# Side-chain swaps in a nanobody against an Oceanirhabdus L7Ae-family protein

The starting design was a nanobody that lay across the helices and a strand of its target, a ribosomal L7Ae/L30e/S12e/Gadd45 family protein from Oceanirhabdus. All structures and binding outcomes here were computed, and none was measured.

Target sequence: MNKFYNLIGMAKKAGKVSVGYNKCEEAILVNRSSLIITSEELSQNSLKKFKNSCEKHNVKMILNASSEELRRLLGKDKMIKVVSIDNKGFARKLWELWQEDIKCGGDHIDKN

Starting nanobody: EVQLVESGGGLVQAGGSLRLSCVASGIESFDFYQAWYRQPPGNERDWVATIQYSSTYYADSVKGRFTVSRDNAKNTLYLQMNSLEPEDTATYYCWDAFRKIWGQGTLVTVSS

The two are predicted to dock like this:
């Protein structure tokens, strides 16, 4: 899983990450977003809104990413709940890394 | 209130087949990210299979024998279990990652 979060950090350094609800929603609506990553801390109401926006704009979503890892990599004092990957190359590799982790059971509930 | 209800469990001889169902009620759509887990007697809950969008993923122990599928019109998740073995004996649970809810489980017993 460290490769997944490290690649998010690399995408941020390349200027290809939008952070937070408003910036991510804007990125979706203007078709800049290639992938939405939501953390375990995103509220159900916000998650529903992103699901609807992503469906309308054909953007895939990753659910339940670690808020702690996102905060560590993105340098914010507050809990980061949603990020947008605004580059197709980074998004594709992040999606692949996430799917590999699912095959090893990485997104199941035993961590709670 | 949203509820997931599993069914289709029972007693089956080794080599047999069962089809589990998980019906979701109180929701508008059941079309995003669901999984099957199982808890063998006296053990922790283990991941079995995931369906995310149209993609499916399986634990190595069930790959080739189990198939997860979803009928979005019926708000129902399925697990087709073939070539059952005694080690498949467990209570099987449905999980909805979007709403973070579990079903109550259905018991599968595989006898020699």
């Amino acid at each position: 899983m460290n490769k997944f979060y490290n690649l998010i950090g690399m995408a941020k350094k390349a200027g290809k990450v939008s952070v937070g609800y408003n910036k991510c929603e804007e990125a979706i609506l203007v078709n800049r977003s290639s992938l939405i990553i939501t953390s375990e801390e995103l509220s159900q109401n916000s998650l529903k809104k992103f699901k609807n926006s992503c469906e309308k704009h054909n953007v895939k979503m990753i659910l339940n990413a670690s808020s702690e890892e996102l905060r560590r990599l993105l340098g914010k004092d507050k809990m980061i709940k949603v990020v947008s990957i605004d580059n197709k190359g980074f998004a594709r590799k992040l999606w692949e890394l996430w799917q590999e982790d699912i095959k090893c059971g990485g997104d199941h509930i035993d961590k709670n | 209130e949203v509820q997931l209800v599993e069914s289709g469990g029972g007693l089956v001889q080794a080599g047999g087949s069962l089809r589990l169902s998980c019906v979701a009620s109180g929701i508008e759509s059941f079309d995003f990210y669901q999984a099957w887990y199982r808890q063998p007697p006296g053990n922790e809950r283990d991941w079995v299979a995931t369906i995310q969008y149209s993609s499916t993923y399986y634990a190595d122990s069930v790959k080739g024998r189990f198939t997860v599928s979803r009928d979005n019109a019926k708000n129902t998740l399925y697990l087709q279990m073939n070539s059952l073995e005694p080690e498949d004996t467990a209570t099987y649970y449905c999980w909805d990652a979007f709403r973070k809810i579990w079903g109550q489980g259905t018991l599968v017993t595989v006898s020699s």

Numbering runs sequentially along each chain, without an antibody scheme. In CDR1, Phe32 and Tyr33 rested on target Leu63, while Asp31 paired with target Lys51. In CDR2, Gln52 and Tyr53 met target Trp95, and Tyr57 reached target Gln99. CDR3 laid Phe98 along a target helix, and framework Trp47 and Trp102 touched the target's C-terminal region. This design was the first baseline, and swaps were carried forward only when they outscored the current baseline.

## Round 1: F98I and K100Q

F98I with K100Q was predicted to impair binding severely. Phe98 had covered target Leu47, Lys48 and Lys51, while Lys100 had hydrogen-bonded to the backbone of target Glu40. The variant could not be placed reliably, so weakened CDR3 anchoring is only an inference.

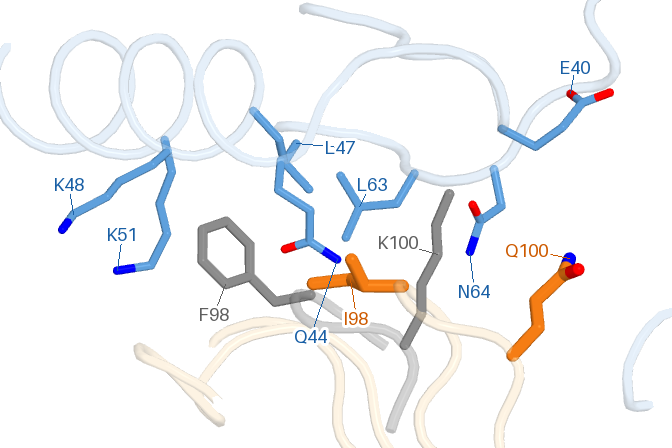
F98I and K100Q, old side chains gray and new ones orange, with target residues including Glu40, Leu47 and Lys51 in blue. Throughout, dashed lines are the polar contacts of just the one model drawn; only those that persist from model to model count as bonds in the text.

## Round 2: W95M and A97Y

The W95M and A97Y variant was inferior by the score. Binder Trp95 had made no consistent target contact, and Ala97 had only grazed target Leu63 and Asn64. Those sparse contacts did not explain the loss, and the new pose was uncertain.

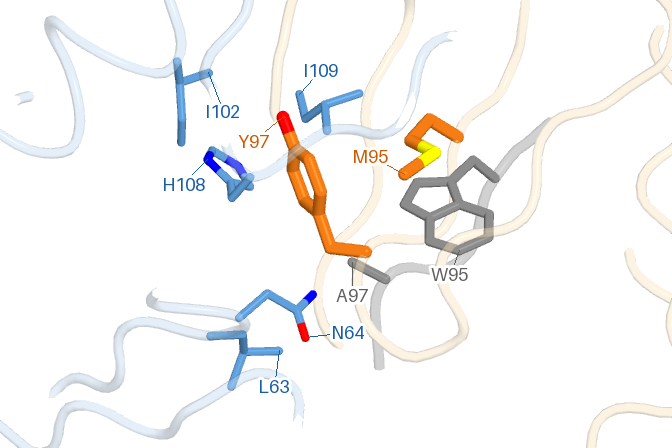
A97Y and W95M near target Leu63, Asn64, His108 and Ile109.

## Round 3: Y33V and Y57T

Y33V plus Y57T was predicted to impair binding. Tyr33 had leaned on target Leu63, and Tyr57 had touched target Ile102 while hydrogen-bonding to Gln99. No dependable pose emerged, but short, branched replacements would probably struggle to reach these partners.

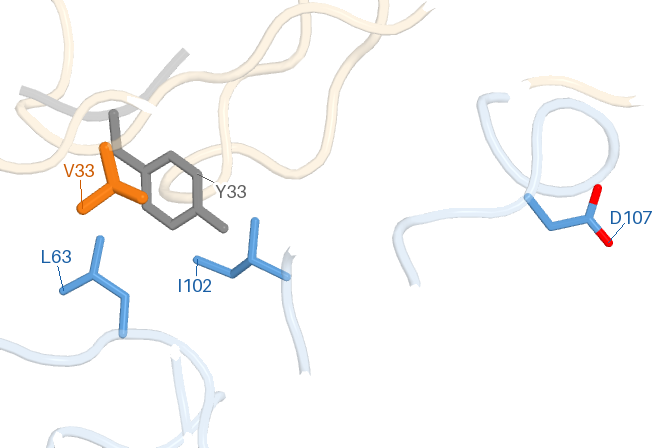
Y33V with target Leu63, Ile102 and Asp107.

## Round 4: Y33L and Y53F

Y33L with Y53F also scored as inferior. Tyr53 had hydrogen-bonded to the backbone of target Met61, plausibly through the hydroxyl that phenylalanine lacks. Leucine also replaced the flat ring against target Leu63. Placement was uncertain, and either swap could have been responsible.

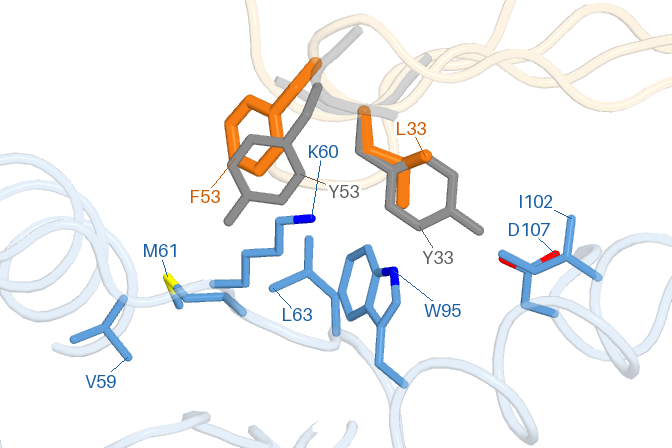
Y53F and Y33L overlaid on the baseline pose, with target Met61, Leu63 and Trp95.

## Round 5: Y53F and F98I

Combining Y53F with F98I was predicted to impair binding. It removed both the hydroxyl near target Met61 and the ring over target Leu47 and Lys51. Without a trustworthy model of the complex, neither loss could be singled out.

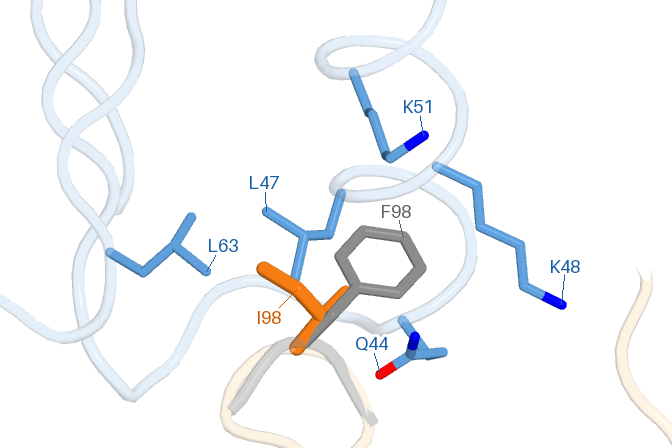
F98I superimposed on the baseline pose beside target Leu47, Lys48 and Lys51.

## Round 6: S29F and S54G

S29F with S54G was inferior by the score. Ser29 had merely brushed target Lys51, and Ser54 had no regular partner. The variant's position was unresolved, and the contacts offered no explanation.

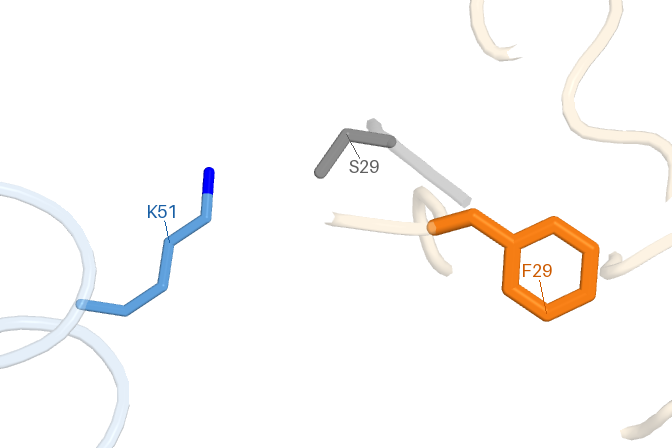
S29F beside target Lys51.

## Round 7: S55E and F98Y

S55E with F98Y was predicted to improve binding. Where Ser55 had lacked a steady partner, binder Glu55 formed a salt bridge with target Lys60 and a hydrogen bond to target Trp95. Tyr98 preserved the backbone hydrogen bond to target Gln44 and still lay against Leu47 and Lys51, though no longer Lys48.

The new charge pair seemed the likelier source of the gain, since glutamate reaches farther than serine, but the swaps were not separated. Both entered the baseline.

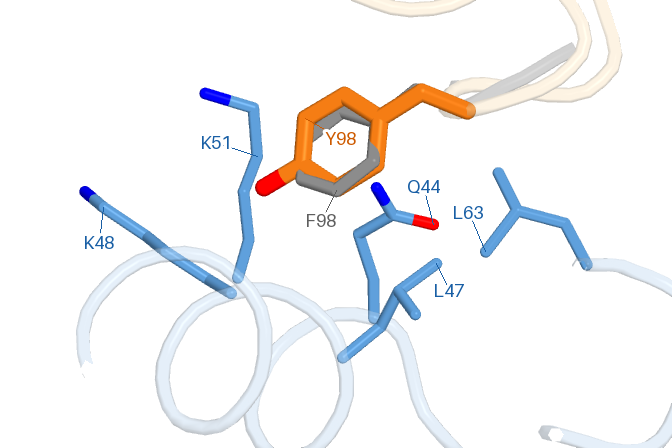
F98Y with target Gln44, Leu47, Lys48 and Lys51.

## Round 8: F32R and Y53I

F32R with Y53I was far inferior to the new baseline by the score. Phe32 had nestled among target Lys51, Met61 and Leu63, a largely greasy patch whose lysine might repel arginine. Isoleucine, meanwhile, removed the ring against target Lys60 and Trp95. There was no reliable pose to check either idea.

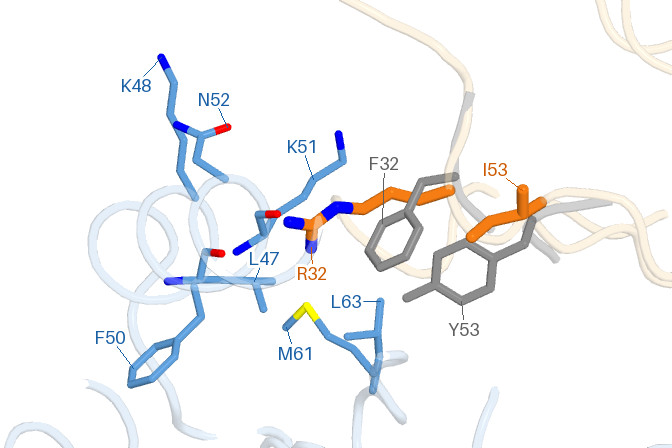
F32R and Y53I laid onto the baseline pose, with target Lys51, Met61 and Leu63.

## Round 9: Y53G and Y57D

Y53G and Y57D together were predicted to impair binding greatly. The tyrosines had covered target Lys60, Trp95 and Gln99. Glycine and aspartate offer much less surface, which may be why the model found no convincing placement.

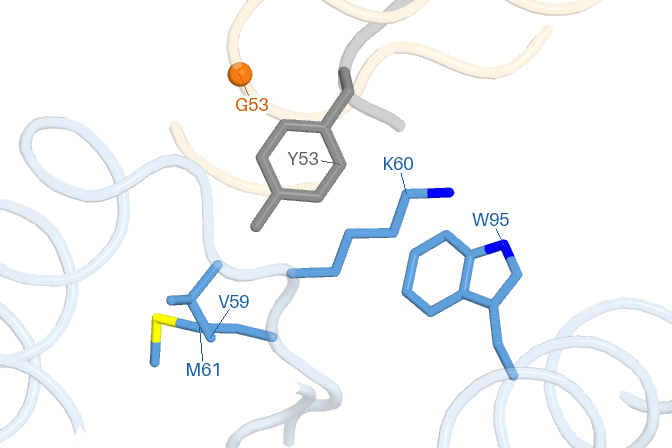
Y53G with target Val59, Lys60, Met61 and Trp95.

## Round 10: Y33A and Y53H

Y33A with Y53H was markedly inferior by the score. Alanine was probably too short to replace Tyr33 against target Leu63, and histidine may not have reproduced Tyr53's bond to the target Met61 backbone. The pose remained doubtful.

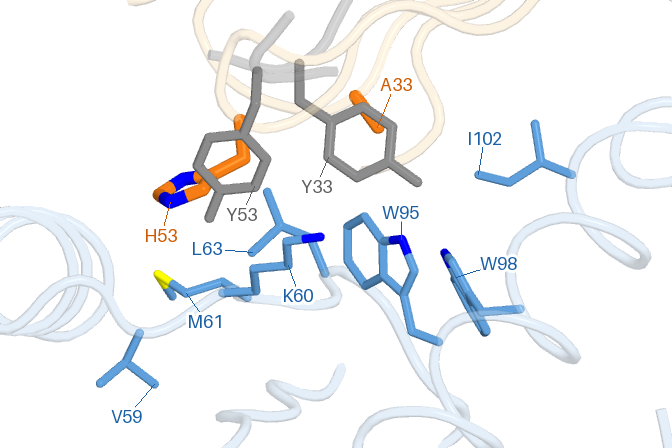
Y53H and Y33A near target Met61, Leu63 and Trp95.

## Round 11: D31E and F32M

D31E plus F32M was predicted to impair binding. Glu31 retained both the salt bridge with target Lys51 and the unfavorable proximity to target Glu55. Met32 touched target Lys51, Met61 and Leu63, just as Phe32 had. The unchanged partners left the result unexplained, although both replacements are more flexible and may cost more to order.

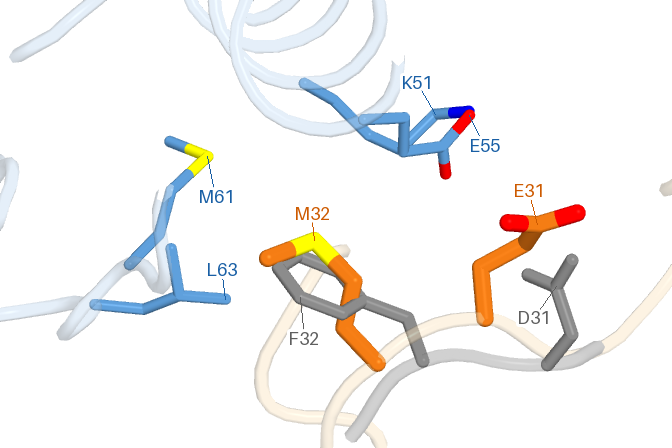
F32M and D31E with target Lys51, Glu55, Met61 and Leu63.

## Round 12: Y33L and Y57D

Y33L with Y57D scored as far inferior. The rings that had met target Leu63 and Gln99 were gone, and no credible pose was found. If position 33 contributed, simply staying hydrophobic there was apparently not enough.

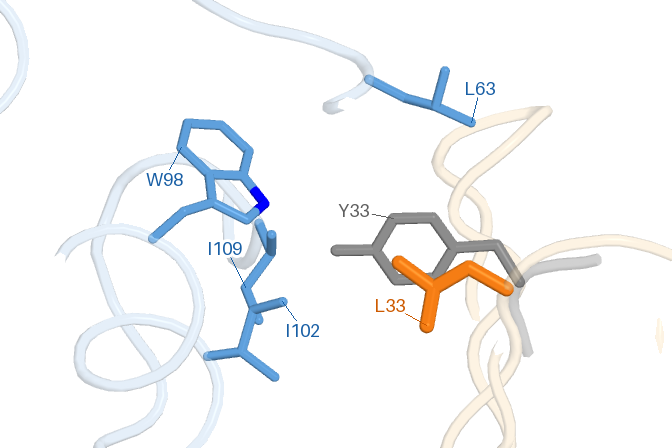
Y33L among target Leu63, Trp98, Ile102 and Ile109.

## Round 13: Y53K and Y57D

Y53K with Y57D was predicted to impair binding sharply. Lysine would bring a like charge to where Tyr53 had touched target Lys60, and aspartate would give up the ring against target Gln99. Both explanations were tentative, as the complex could not be modelled with confidence.

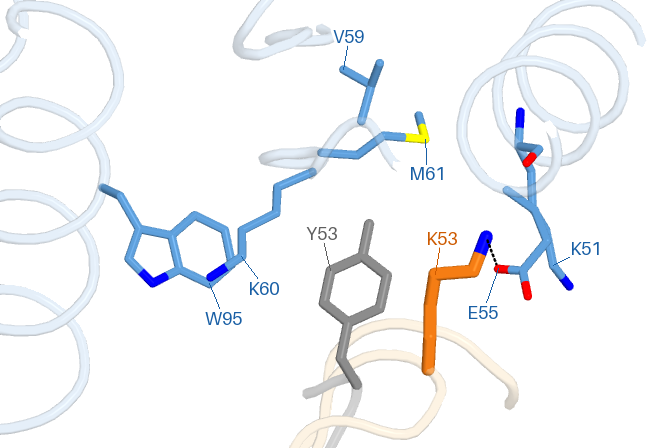
Y53K near target Glu55, Lys60, Met61 and Trp95.

## Round 14: Q52Y and A97E

Q52Y with A97E was predicted to improve binding greatly. Gln52 had touched target Trp95 and hydrogen-bonded to Gln99. Tyr52 instead lay against target Lys60 and Trp95 and bonded to the Met61 backbone, essentially taking over Tyr53's role. Glu97 kept alanine's backbone bond to target Asn64, added hydrogen bonds to Asn64 and His108, and pressed against Leu63.

Neighboring contacts shifted too. Tyr53 moved from target Lys60 to target Glu55, Tyr57 gained target Trp95, and Tyr98 gained target Leu63. Asp31 lost its salt bridge, and Phe32 left target Met61. Broader aromatic packing and the added hydrogen bonds probably outweighed these losses, though neither swap was isolated. Both joined the baseline.

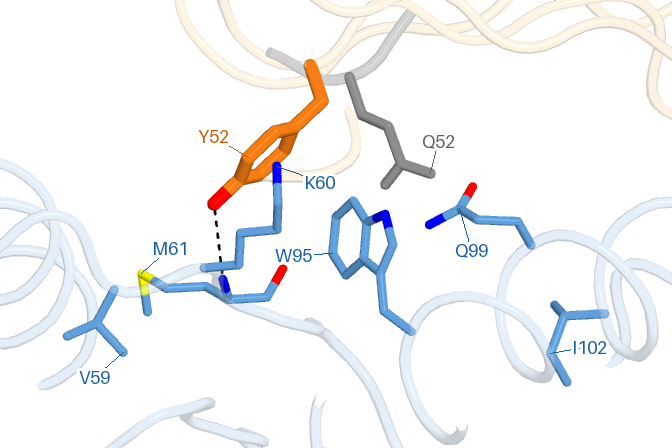
Q52Y with target Lys60, Met61, Trp95 and Gln99.

## Round 15: Y52S and E55K

Y52S with E55K was far inferior to that baseline by the score. Both original residues had engaged target Lys60, one through packing and the other through a salt bridge. Removing the ring and reversing the charge probably undermined this site, although the variant's placement was unreliable.

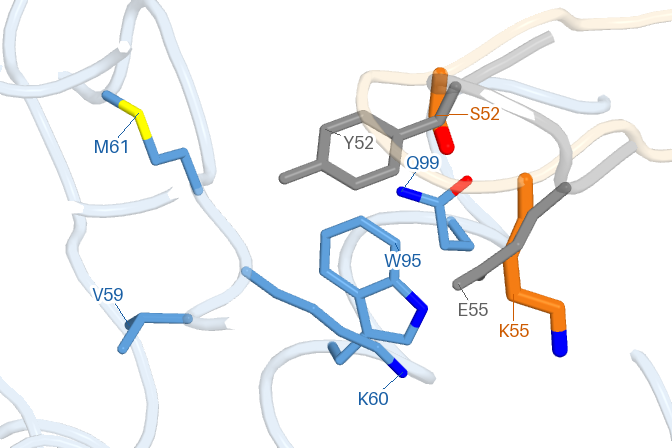
Y52S and E55K near target Lys60, Met61 and Trp95.

## Round 16: F32V and Y53F

F32V plus Y53F was predicted to impair binding substantially. Valine would fill less of the space Phe32 had occupied against target Lys51 and Leu63, while position 53, beside target Glu55, lost its hydroxyl. No firm pose showed which mattered more.

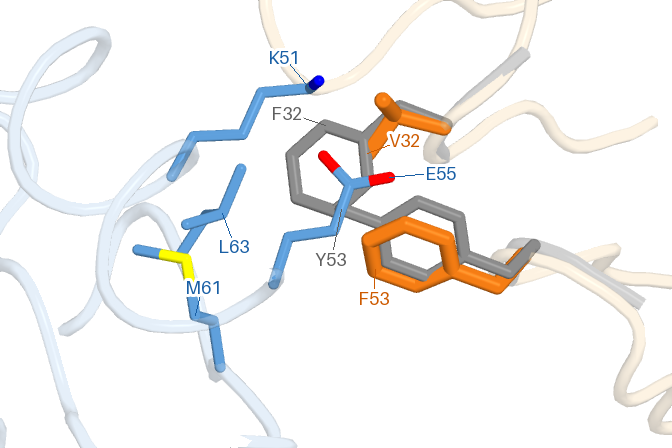
F32V and Y53F overlaid on the baseline pose, with target Lys51, Glu55 and Leu63.

## Round 17: Y53G and Y57D

Y53G with Y57D, repeated on the newer baseline, was again far inferior by the score. Gly53 lost the contact with target Glu55. Asp57 formed a salt bridge with target Lys103 but surrendered tyrosine's hydrogen bond to target Trp95 and its packing against that residue and Gln99.

Asp31 regained target Lys51 and Phe32 reached target Leu47, but Tyr33, Tyr98 and Lys100 lost contacts. The added charge pairs apparently could not compensate.

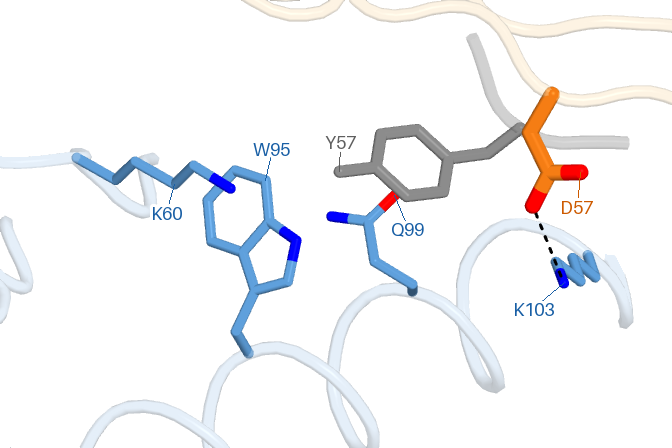
Y57D with target Lys60, Trp95, Gln99 and Lys103.

## Round 18: Y57D and W95R

Y57D with W95R was predicted to impair binding severely. Asp57 left target Trp95 and only skimmed Gln99 and Lys103. Binder Trp95 had rested against target Ile109, whereas arginine scarcely reached target Asn64. Although Lys100 gained packing against target Glu40, Glu97 lost target Leu63 and His108, and binder Lys63 approached the like-charged target Lys103. The damage seemed to spread beyond the swapped positions.

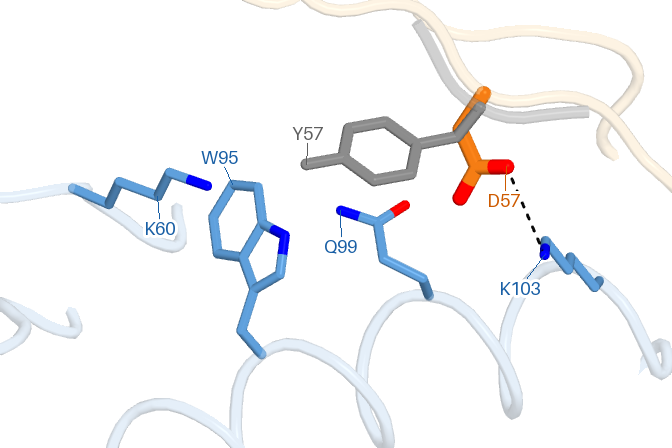
Y57D shown alongside target Trp95, Gln99 and Lys103.

## The final design: Q52Y, S55E, A97E and F98Y

The best design came from round 14 and carried Q52Y, S55E, A97E and F98Y. It was far superior to the start by the score, with a confidently predicted interface.

Final nanobody: EVQLVESGGGLVQAGGSLRLSCVASGIESFDFYQAWYRQPPGNERDWVATIYYSETYYADSVKGRFTVSRDNAKNTLYLQMNSLEPEDTATYYCWDEYRKIWGQGTLVTVSS

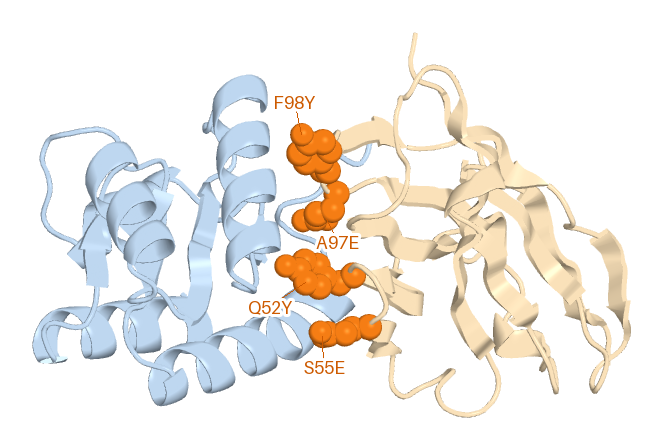
The whole final complex, target pale blue and binder pale orange, with side chains that differ from the start as orange spheres.

## What this target wants from a binder

The predictions favored aromatic packing supported by well-placed polar groups. In CDR2, that meant Tyr52 against target Lys60, Trp95 and the Met61 backbone, Tyr57 against target Trp95 and Gln99, and Tyr53 beside target Glu55. Phe32, Tyr33 and Tyr98 gathered around target Leu63, with Tyr98 also covering target Leu47 and Lys51.

Glutamates were favored at binder position 55, facing target Lys60, and at 97, facing target Asn64 and His108. Lys100 held the target Glu40 backbone. Binder Tyr37, Trp95 and Trp102 surrounded target Ile109, while framework Trp47 and Glu44 met target Lys103 and Lys111, respectively.

The predictions disfavored variants that shrank or replaced the interface aromatics, removed Tyr53's hydroxyl, or put positive charge near target Lys51 or Lys60. Every variant containing Y57D scored far worse, even when it gained a salt bridge. Because all swaps came in pairs, these preferences remain inferences for any single position.